User: An aspartate flanked by phenylalanines marks a helical face of the target, UPF0122 protein MYPE4850 from Malacoplasma.

The target sequence is MKELDLSQISLLIDFYGNLLTDKQLQNLIDYYFNDLSLSEIAANNNVSRTAIHDSIKKSKNELEQFENKLKFIYRFNLRKEIYKQIKDNNLLDQLLETEVEQLWKTK

The binder, a nanobody, starts as EVQLVESGGGVVQPGGSLRLSCVASRIIFGLFTMAWYRQTPGNQRDWLATIGRVGRTSYADSVKGRFTVSRDNAKNTVYLQMNSLRPEDTALYYCRDMSWGYWGQGTLVTVSS

Here is the predicted structure of the unmutated complex.
Amino acid sequence: MKELDLSQISLLIDFYGNLLTDKQLQNLIDYYFNDLSLSEIAANNNVSRTAIHDSIKKSKNELEQFENKLKFIYRFNLRKEIYKQIKDNNLLDQLLETEVEQLWKTK
Amino acid sequence: EVQLVESGGGVVQPGGSLRLSCVASRIIFGLFTMAWYRQTPGNQRDWLATIGRVGRTSYADSVKGRFTVSRDNAKNTVYLQMNSLRPEDTALYYCRDMSWGYWGQGTLVTVSS
């Protein structure tokens, strides 16, 4: 059931989770991050365990297809190796701000 | 090398409050999904709270309403505000980076009179 490495699914969720419905996203978070079983998630949503399993499988496949097409995680990992070489801390801070805070920056 | 450093633990009386901090190294290149756990001797680490990259939060039933997770991305820091503390909250508290799999070394919270 948790066949993907937790780090792999966590990155997919962090980069692409906003492209899923809220229900899809919450089911993934509950299963992978919040240590809920399929049965517990099913009970919380008043649906069958099989329905939750199928929803999670479908959502995982959608996230994987987004990365296959867009490569945001792959490209981020390439930029990380470049960032390690930057000696100017102010420039590095500005670049890092664009990588992490662009979706929900607070002022 | 790391990566995550928890702080803010200490001794507090029942009913008291503490605020834990988890500072992530810049080498992680920002904060992703982060979680707080706690562990008592001889037991597995128990999940407490999760905060997503965009601020979505979830809580274990045992702490819902008493604990609040928050983040300050400019400081690469995640917080756990713990209110109405009880003796059973005594534990070693860990933060975890869910995207990269890192754990901090933990900060001890003791709730006793």

How should I read each change?

Expert: All structures and binding effects here come from computation, not experiment. Each step changes the binder and is compared with the template, the best design so far. Numbering is sequential along each chain, not an antibody scheme.

User: Assume isoleucine goes in place of Thr33 in CDR1. Is binding predicted to drop?

Expert: Yes, sharply. Thr33 hydrogen-bonds to the target's Asp14 through both backbone and side chain, and rests against its Phe33. The variant has no reliable pose, plausibly because isoleucine lacks the hydroxyl.

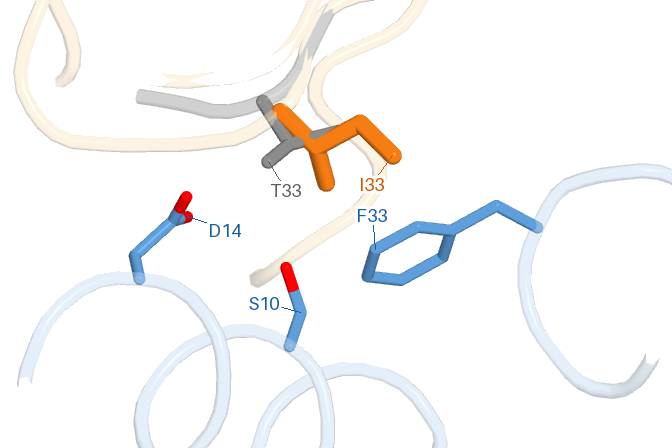
Isoleucine (orange) in place of Thr33 (gray), laid onto the earlier pose, with target Ser10, Asp14 and Phe33 (blue). Each close-up shows one of several predicted models, with close polar atoms joined by dashes; the text counts only contacts that most of the models share.

User: Any benefit from glutamate in place of Arg56 in CDR2?

Expert: None, it's a predicted liability. Arg56 lies against the target's Gln26 and hydrogen-bonds to it. With the charge reversed and the reach shortened, the binder can't be placed with confidence.

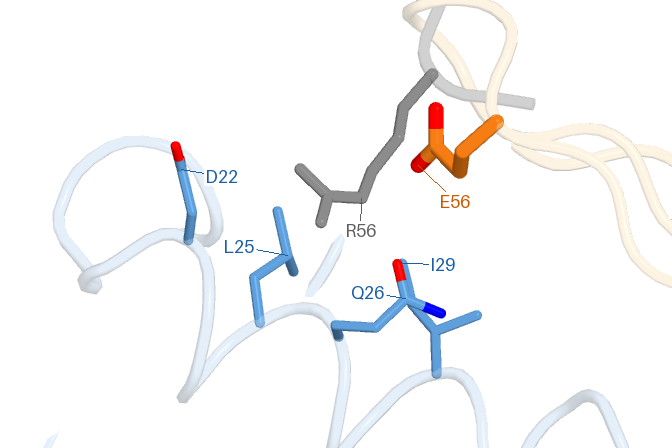
Glutamate in place of Arg56, with target Asp22 and Gln26.

User: Is methionine in place of Phe32 in CDR1 an improvement on the template?

Expert: No, a large predicted setback. Phe32 nestles against the target's Asp14, Phe15 and Phe76. Methionine yields no dependable pose, suggesting this aromatic patch prefers a rigid ring.

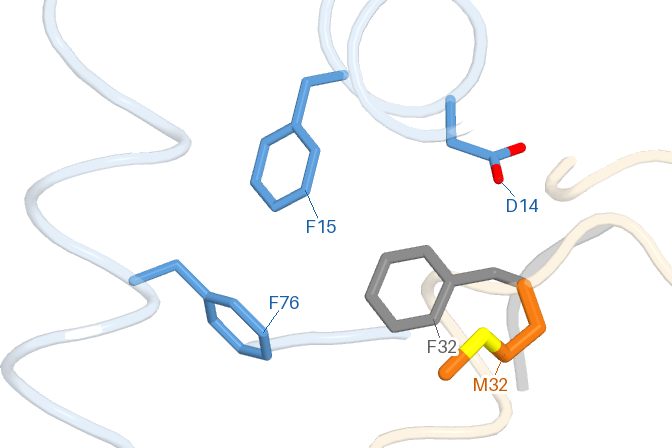
Methionine in place of Phe32, laid onto the earlier pose, with target Asp14, Phe15 and Phe76.

User: Suppose leucine goes in place of Val54 in CDR2. Does binding fall?

Expert: No, it's predicted to stay level. Valine only grazes the target's Leu103 and Trp104. Leucine reaches its Glu101, a charged partner that probably offers little to a hydrocarbon.

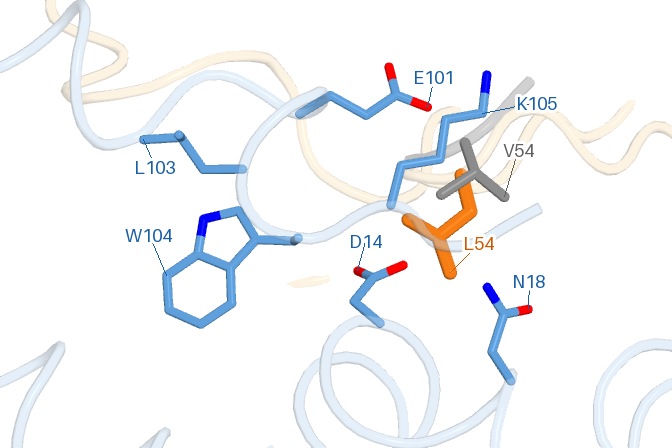
Leucine in place of Val54, with target Glu101, Leu103 and Trp104.

User: Any benefit from aspartate in place of Val54?

Expert: No predicted benefit, no harm. Aspartate leans on the target's Trp104. Binder Ile27 gains a contact while Thr50 and Ser99 lose some. Position 54 seems tolerant.

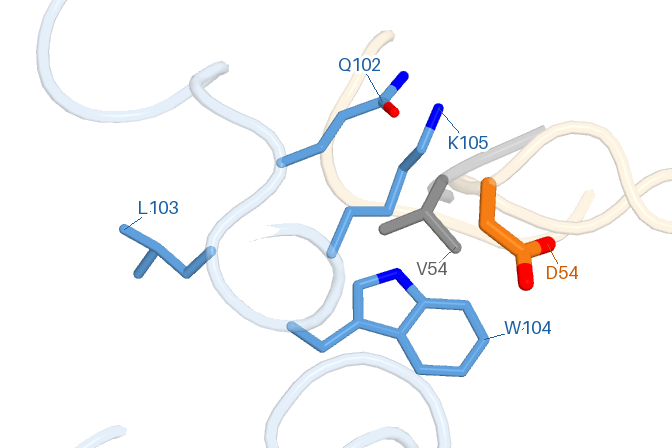
Aspartate in place of Val54, with target Leu103 and Trp104.

User: Does phenylalanine in place of Met98 in CDR3 improve on the template?

Expert: Yes, a large predicted improvement, and it becomes the template. Methionine touches the target's Phe33, with a backbone hydrogen bond to its Ser10. Phenylalanine gives up that bond but spans the target's Leu6 and Phe33, probably covering this nonpolar patch more fully.

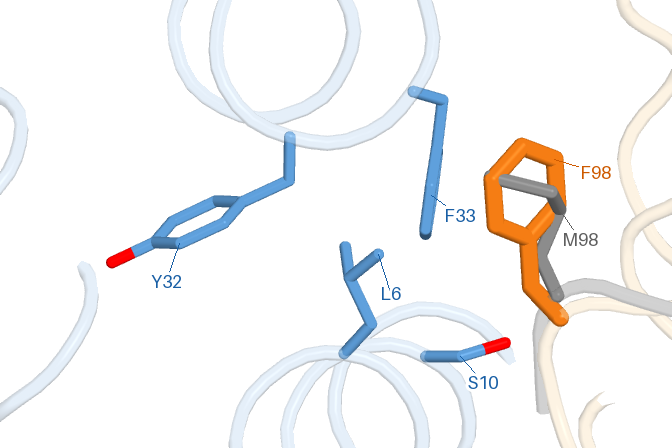
Phenylalanine in place of Met98, with target Leu6, Ser10 and Phe33.

User: Assume leucine goes in place of Gly101 in CDR3. Is a drop predicted?

Expert: Yes, a plain one. Glycine makes no lasting contact. Leucine meets the target's Leu6 and Ser7, but binder Ser99 loses its hydrogen bond to target Ser10, so the bulk may disturb the loop.

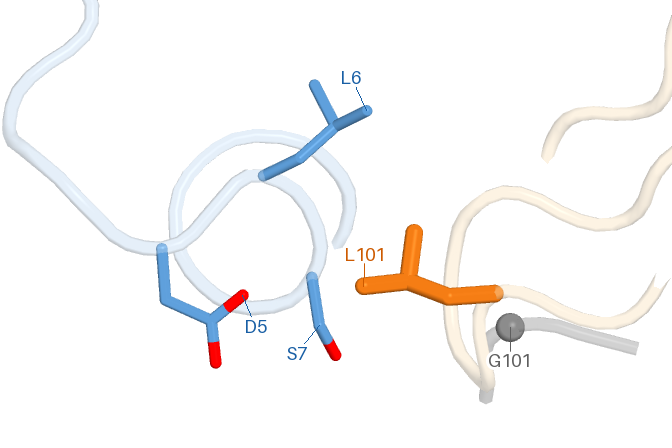
Leucine in place of Gly101, with target Leu6 and Ser7.

User: Any benefit from tryptophan in place of Phe29 in CDR1, plus aspartate in place of Ser99 in CDR3?

Expert: None, the pair is a heavy predicted liability. Tryptophan keeps the target's Lys80, Tyr83 and Leu96 but loses Lys84. Aspartate retains serine's contacts yet sits near the target's Asp14. Repulsion is plausible, though neither change is isolated.

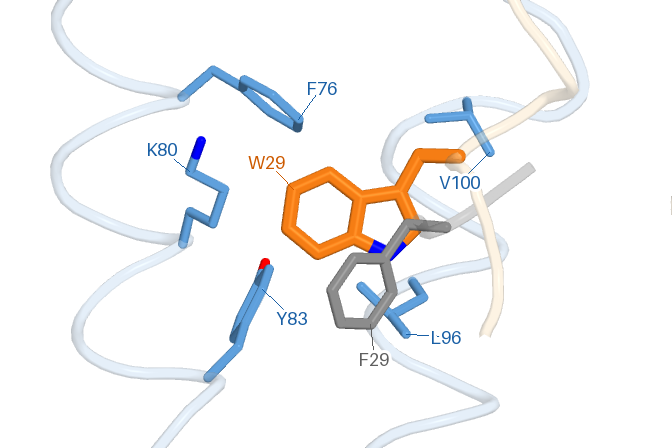
Tryptophan in place of Phe29, the old binder laid onto the new pose, with target Lys80, Tyr83 and Leu96.

User: Are glycines in place of Thr33 and Arg56 an improvement?

Expert: No, they're predicted to be far worse. The binder loses threonine's bonds to target Asp14, and arginine's contacts, which in this template include a salt bridge to target Asp22. The pose shifts, and binder Phe29 leaves its patch. Either change could be responsible.

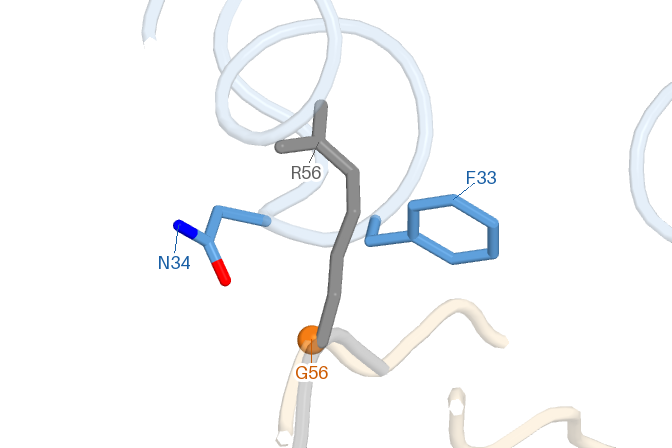
Glycine in place of Arg56, the old binder laid onto the new pose, with target Phe33 and Asn34.

User: Suppose tryptophan goes in place of Arg53 in CDR2. Does binding drop?

Expert: Yes, a steep drop is predicted. Arg53 lies against the target's Asp14 and Phe15, hydrogen-bonding to Asp14 and the backbone of Glu99. No convincing pose emerges with tryptophan, whose rigid rings may not fit.

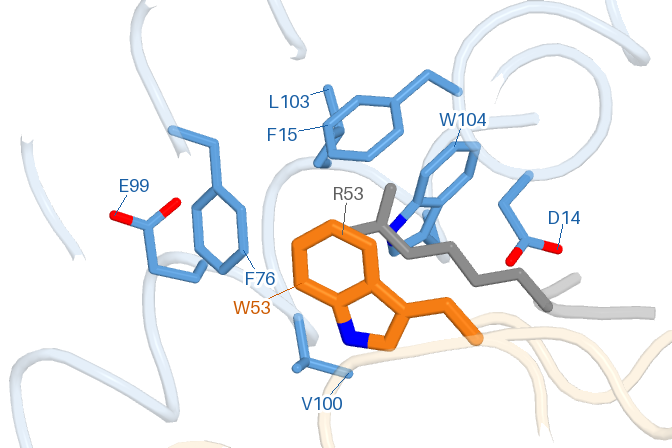
Tryptophan in place of Arg53, with target Asp14, Phe15 and Glu99.

User: Any benefit from phenylalanines in place of Ile28 in CDR1 and Gly55 in CDR2?

Expert: Yes, a predicted benefit, and both join the template. Neither original residue holds a steady contact. Phe28 brushes the target's Phe76, while Phe55 rests on its Lys105. Added contact surface may help, but the credit can't be divided.

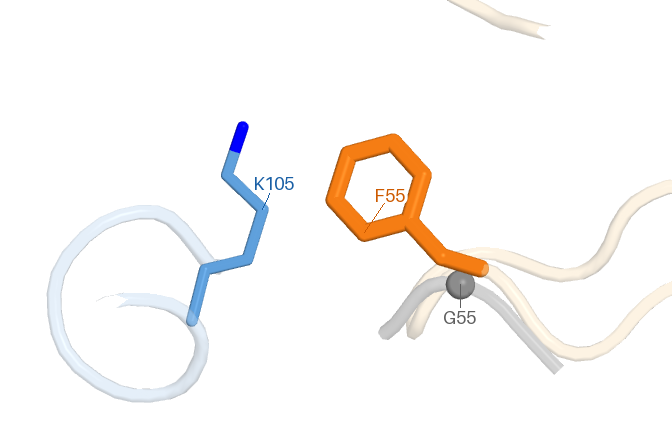
Phenylalanine in place of Gly55, with target Lys105.

User: Does arginine in place of Thr50 in CDR2 improve on the template?

Expert: No, it's predicted to be much worse. Thr50 sits against the target's Phe33 and hydrogen-bonds to its Asn34. Arginine leaves the pose uncertain, perhaps being too long for this spot.

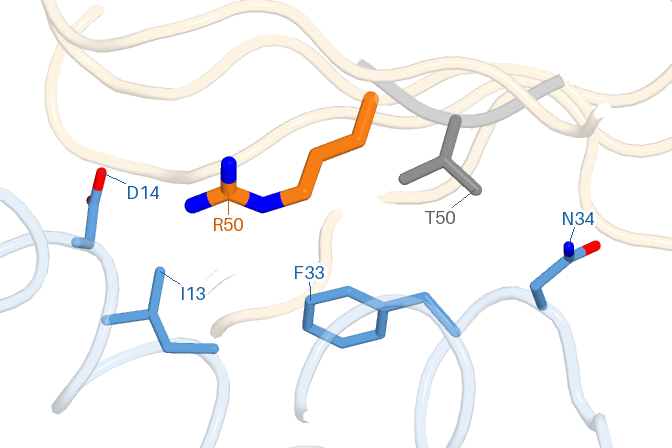
Arginine in place of Thr50, with target Phe33 and Asn34.

User: Assume isoleucine goes in place of Arg53. Is binding expected to fall?

Expert: Yes, a long way. Arginine's links to the target's Asp14 and Glu99 give way to no trustworthy pose. Branching next to the backbone may be awkward here.

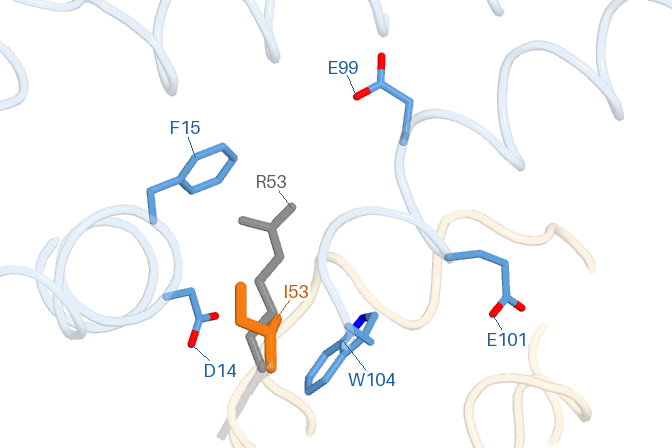
Isoleucine in place of Arg53, with target Asp14 and Glu99.

User: Any benefit from proline in place of Thr57 in CDR2?

Expert: Yes, a predicted gain, and it's carried forward. Threonine has no stable contact, whereas proline packs against the target's Trp104. Binder Phe32 trades target Leu11 for Val100, and Thr50 gains a bond to the backbone of target Phe33. Proline may also stiffen the loop.

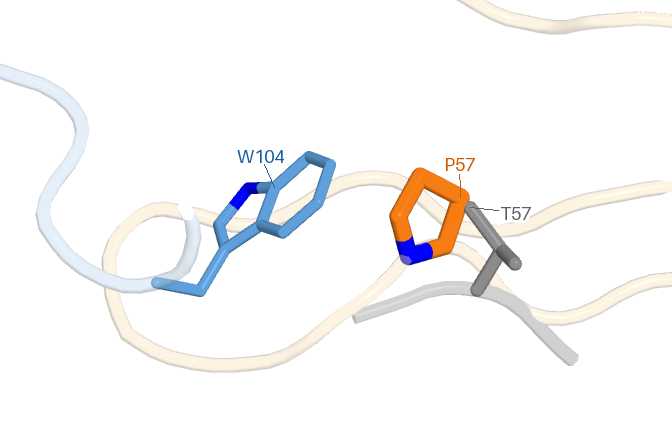
Proline in place of Thr57, with target Trp104.

User: Is valine in place of Phe29, with tyrosine in place of Thr33, an improvement?

Expert: No, a large predicted setback. Valine loses the target's Lys80, Tyr83, Lys84 and Leu96, only skimming its Val100. Tyrosine reaches the target's Ile13, Ile29 and Phe33 but forfeits the bonds to Asp14. Both losses could matter.

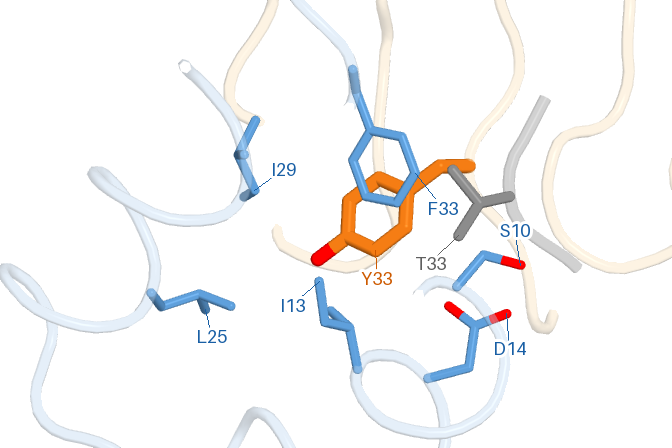
Tyrosine in place of Thr33, with target Ile13, Asp14, Ile29 and Phe33.

User: Suppose tyrosine goes in place of Thr50. Does binding drop?

Expert: Yes, it's predicted to plunge. Threonine now hydrogen-bonds to both the target's Asn34 and its Phe33 backbone. Tyrosine, like arginine, gives no reliable pose, again suggesting limited room.

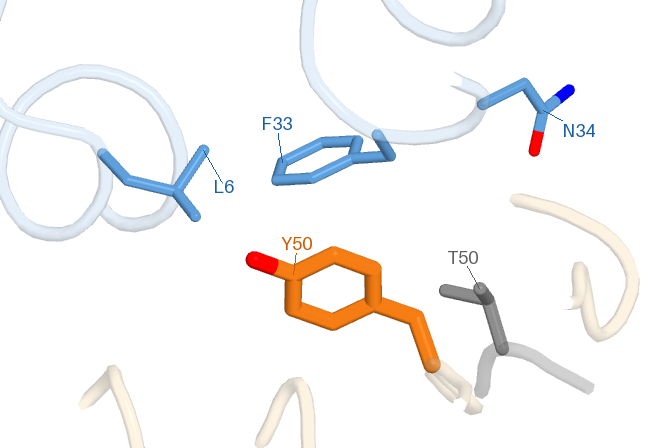
Tyrosine in place of Thr50, with target Phe33 and Asn34.

User: Any benefit from arginine in place of Ile51 and leucine in place of Phe55, both in CDR2?

Expert: None, they're a serious predicted liability. In this template, Phe55 lies across the target's Ile13, Ile29 and Phe33, and leucine keeps only Ile29 of these. Ile51 has no regular target contact, and arginine scarcely reaches target Gln102. Lost packing may explain it, but arginine could also unsettle the loop.

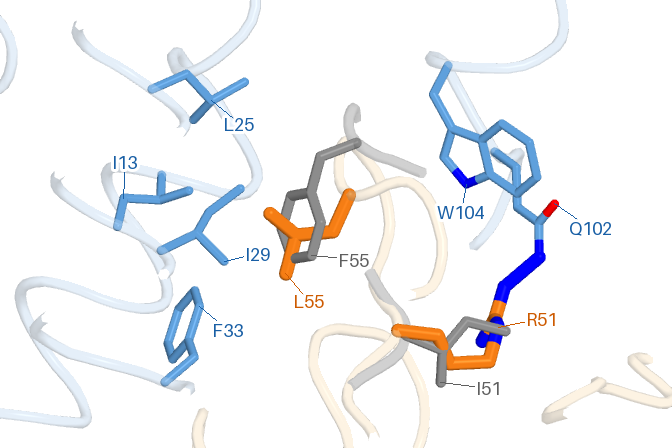
Leucine in place of Phe55 and arginine in place of Ile51, with target Ile13, Ile29, Phe33 and Gln102.

User: Does tyrosine in place of Phe55, with histidine in place of Arg56, beat the template?

Expert: No, they're predicted to be roughly equal, so the template stays. Tyrosine preserves the ring's contacts. Arg56 by now just leans on the target's Trp104, and histidine does likewise, adding a hydrogen bond to the backbone of target Lys105.

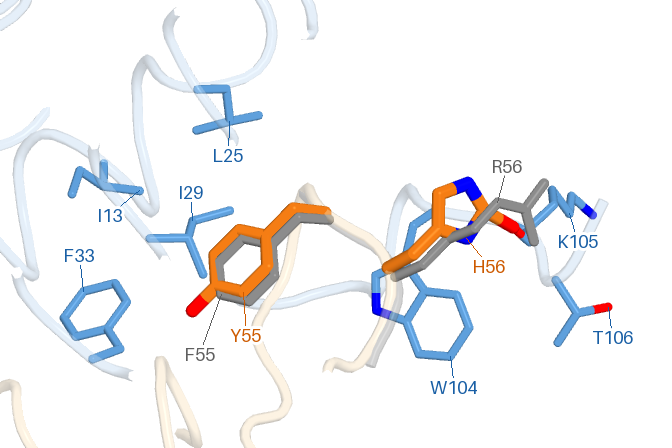
Tyrosine in place of Phe55 and histidine in place of Arg56, with target Ile13, Ile29, Phe33, Trp104 and Lys105.

User: Assume leucine goes in place of Arg53, and alanine in place of Gly101. Is a drop predicted?

Expert: No, binding is predicted to stay level, and neither is kept. Leucine retains contact with target Val100 but loses the hydrogen bonds to the target's Asp14, Leu103 and Trp104. Alanine, like glycine, grazes target Ser7. The contacts don't explain why leucine is tolerated when isoleucine isn't; shape, the newer template or the alanine may matter.

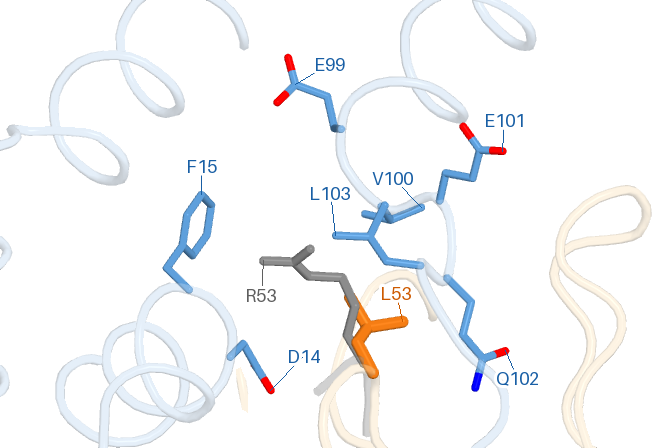
Leucine in place of Arg53, with target Asp14, Val100 and Leu103.

User: Which design is best overall?

Expert: The one with phenylalanines in place of Ile28, Gly55 and Met98, and proline in place of Thr57. It has a confidently modelled interface and is predicted to bind far better than the start.

Its sequence is EVQLVESGGGVVQPGGSLRLSCVASRIFFGLFTMAWYRQTPGNQRDWLATIGRVFRPSYADSVKGRFTVSRDNAKNTVYLQMNSLRPEDTALYYCRDFSWGYWGQGTLVTVSS

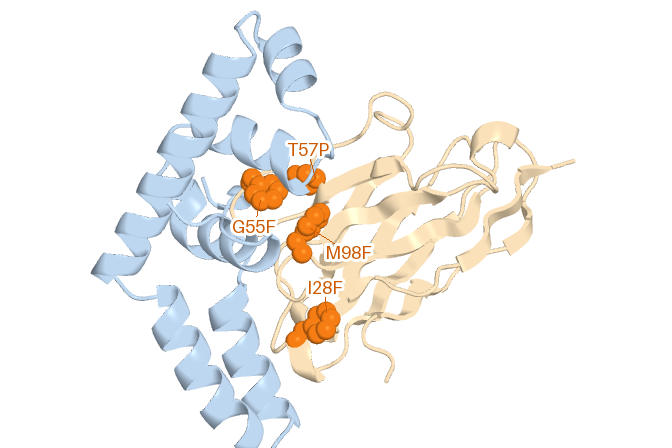
The final complex, target pale blue and binder pale orange, with changed side chains as orange spheres.

User: What does this target want from a binder?

Expert: The predictions favor small polar residues surrounded by rings. Binder Thr33 and Thr50 supply hydrogen bonds to the target's Asp14 and Asn34, with Ser99 bonding to its Ser10. Phenylalanine at binder position 32 meets target Phe15 and Phe76, and at 98 it spans target Leu6 and Phe33. Proline at 57 suits target Trp104. On evidence from paired changes only, phenylalanine is favored at 29, against target Tyr83 and Leu96, and phenylalanine or tyrosine at 55, over target Ile13, Ile29 and Phe33.

Position 54 appears forgiving, and 53 may not need its charge. The predictions argue against bulk at 50 or 101, losing the threonine at 33 or the ring at 32, tryptophan or isoleucine at 53, glutamate at 56 and, less certainly, an acid at 99 beside the target's Asp14.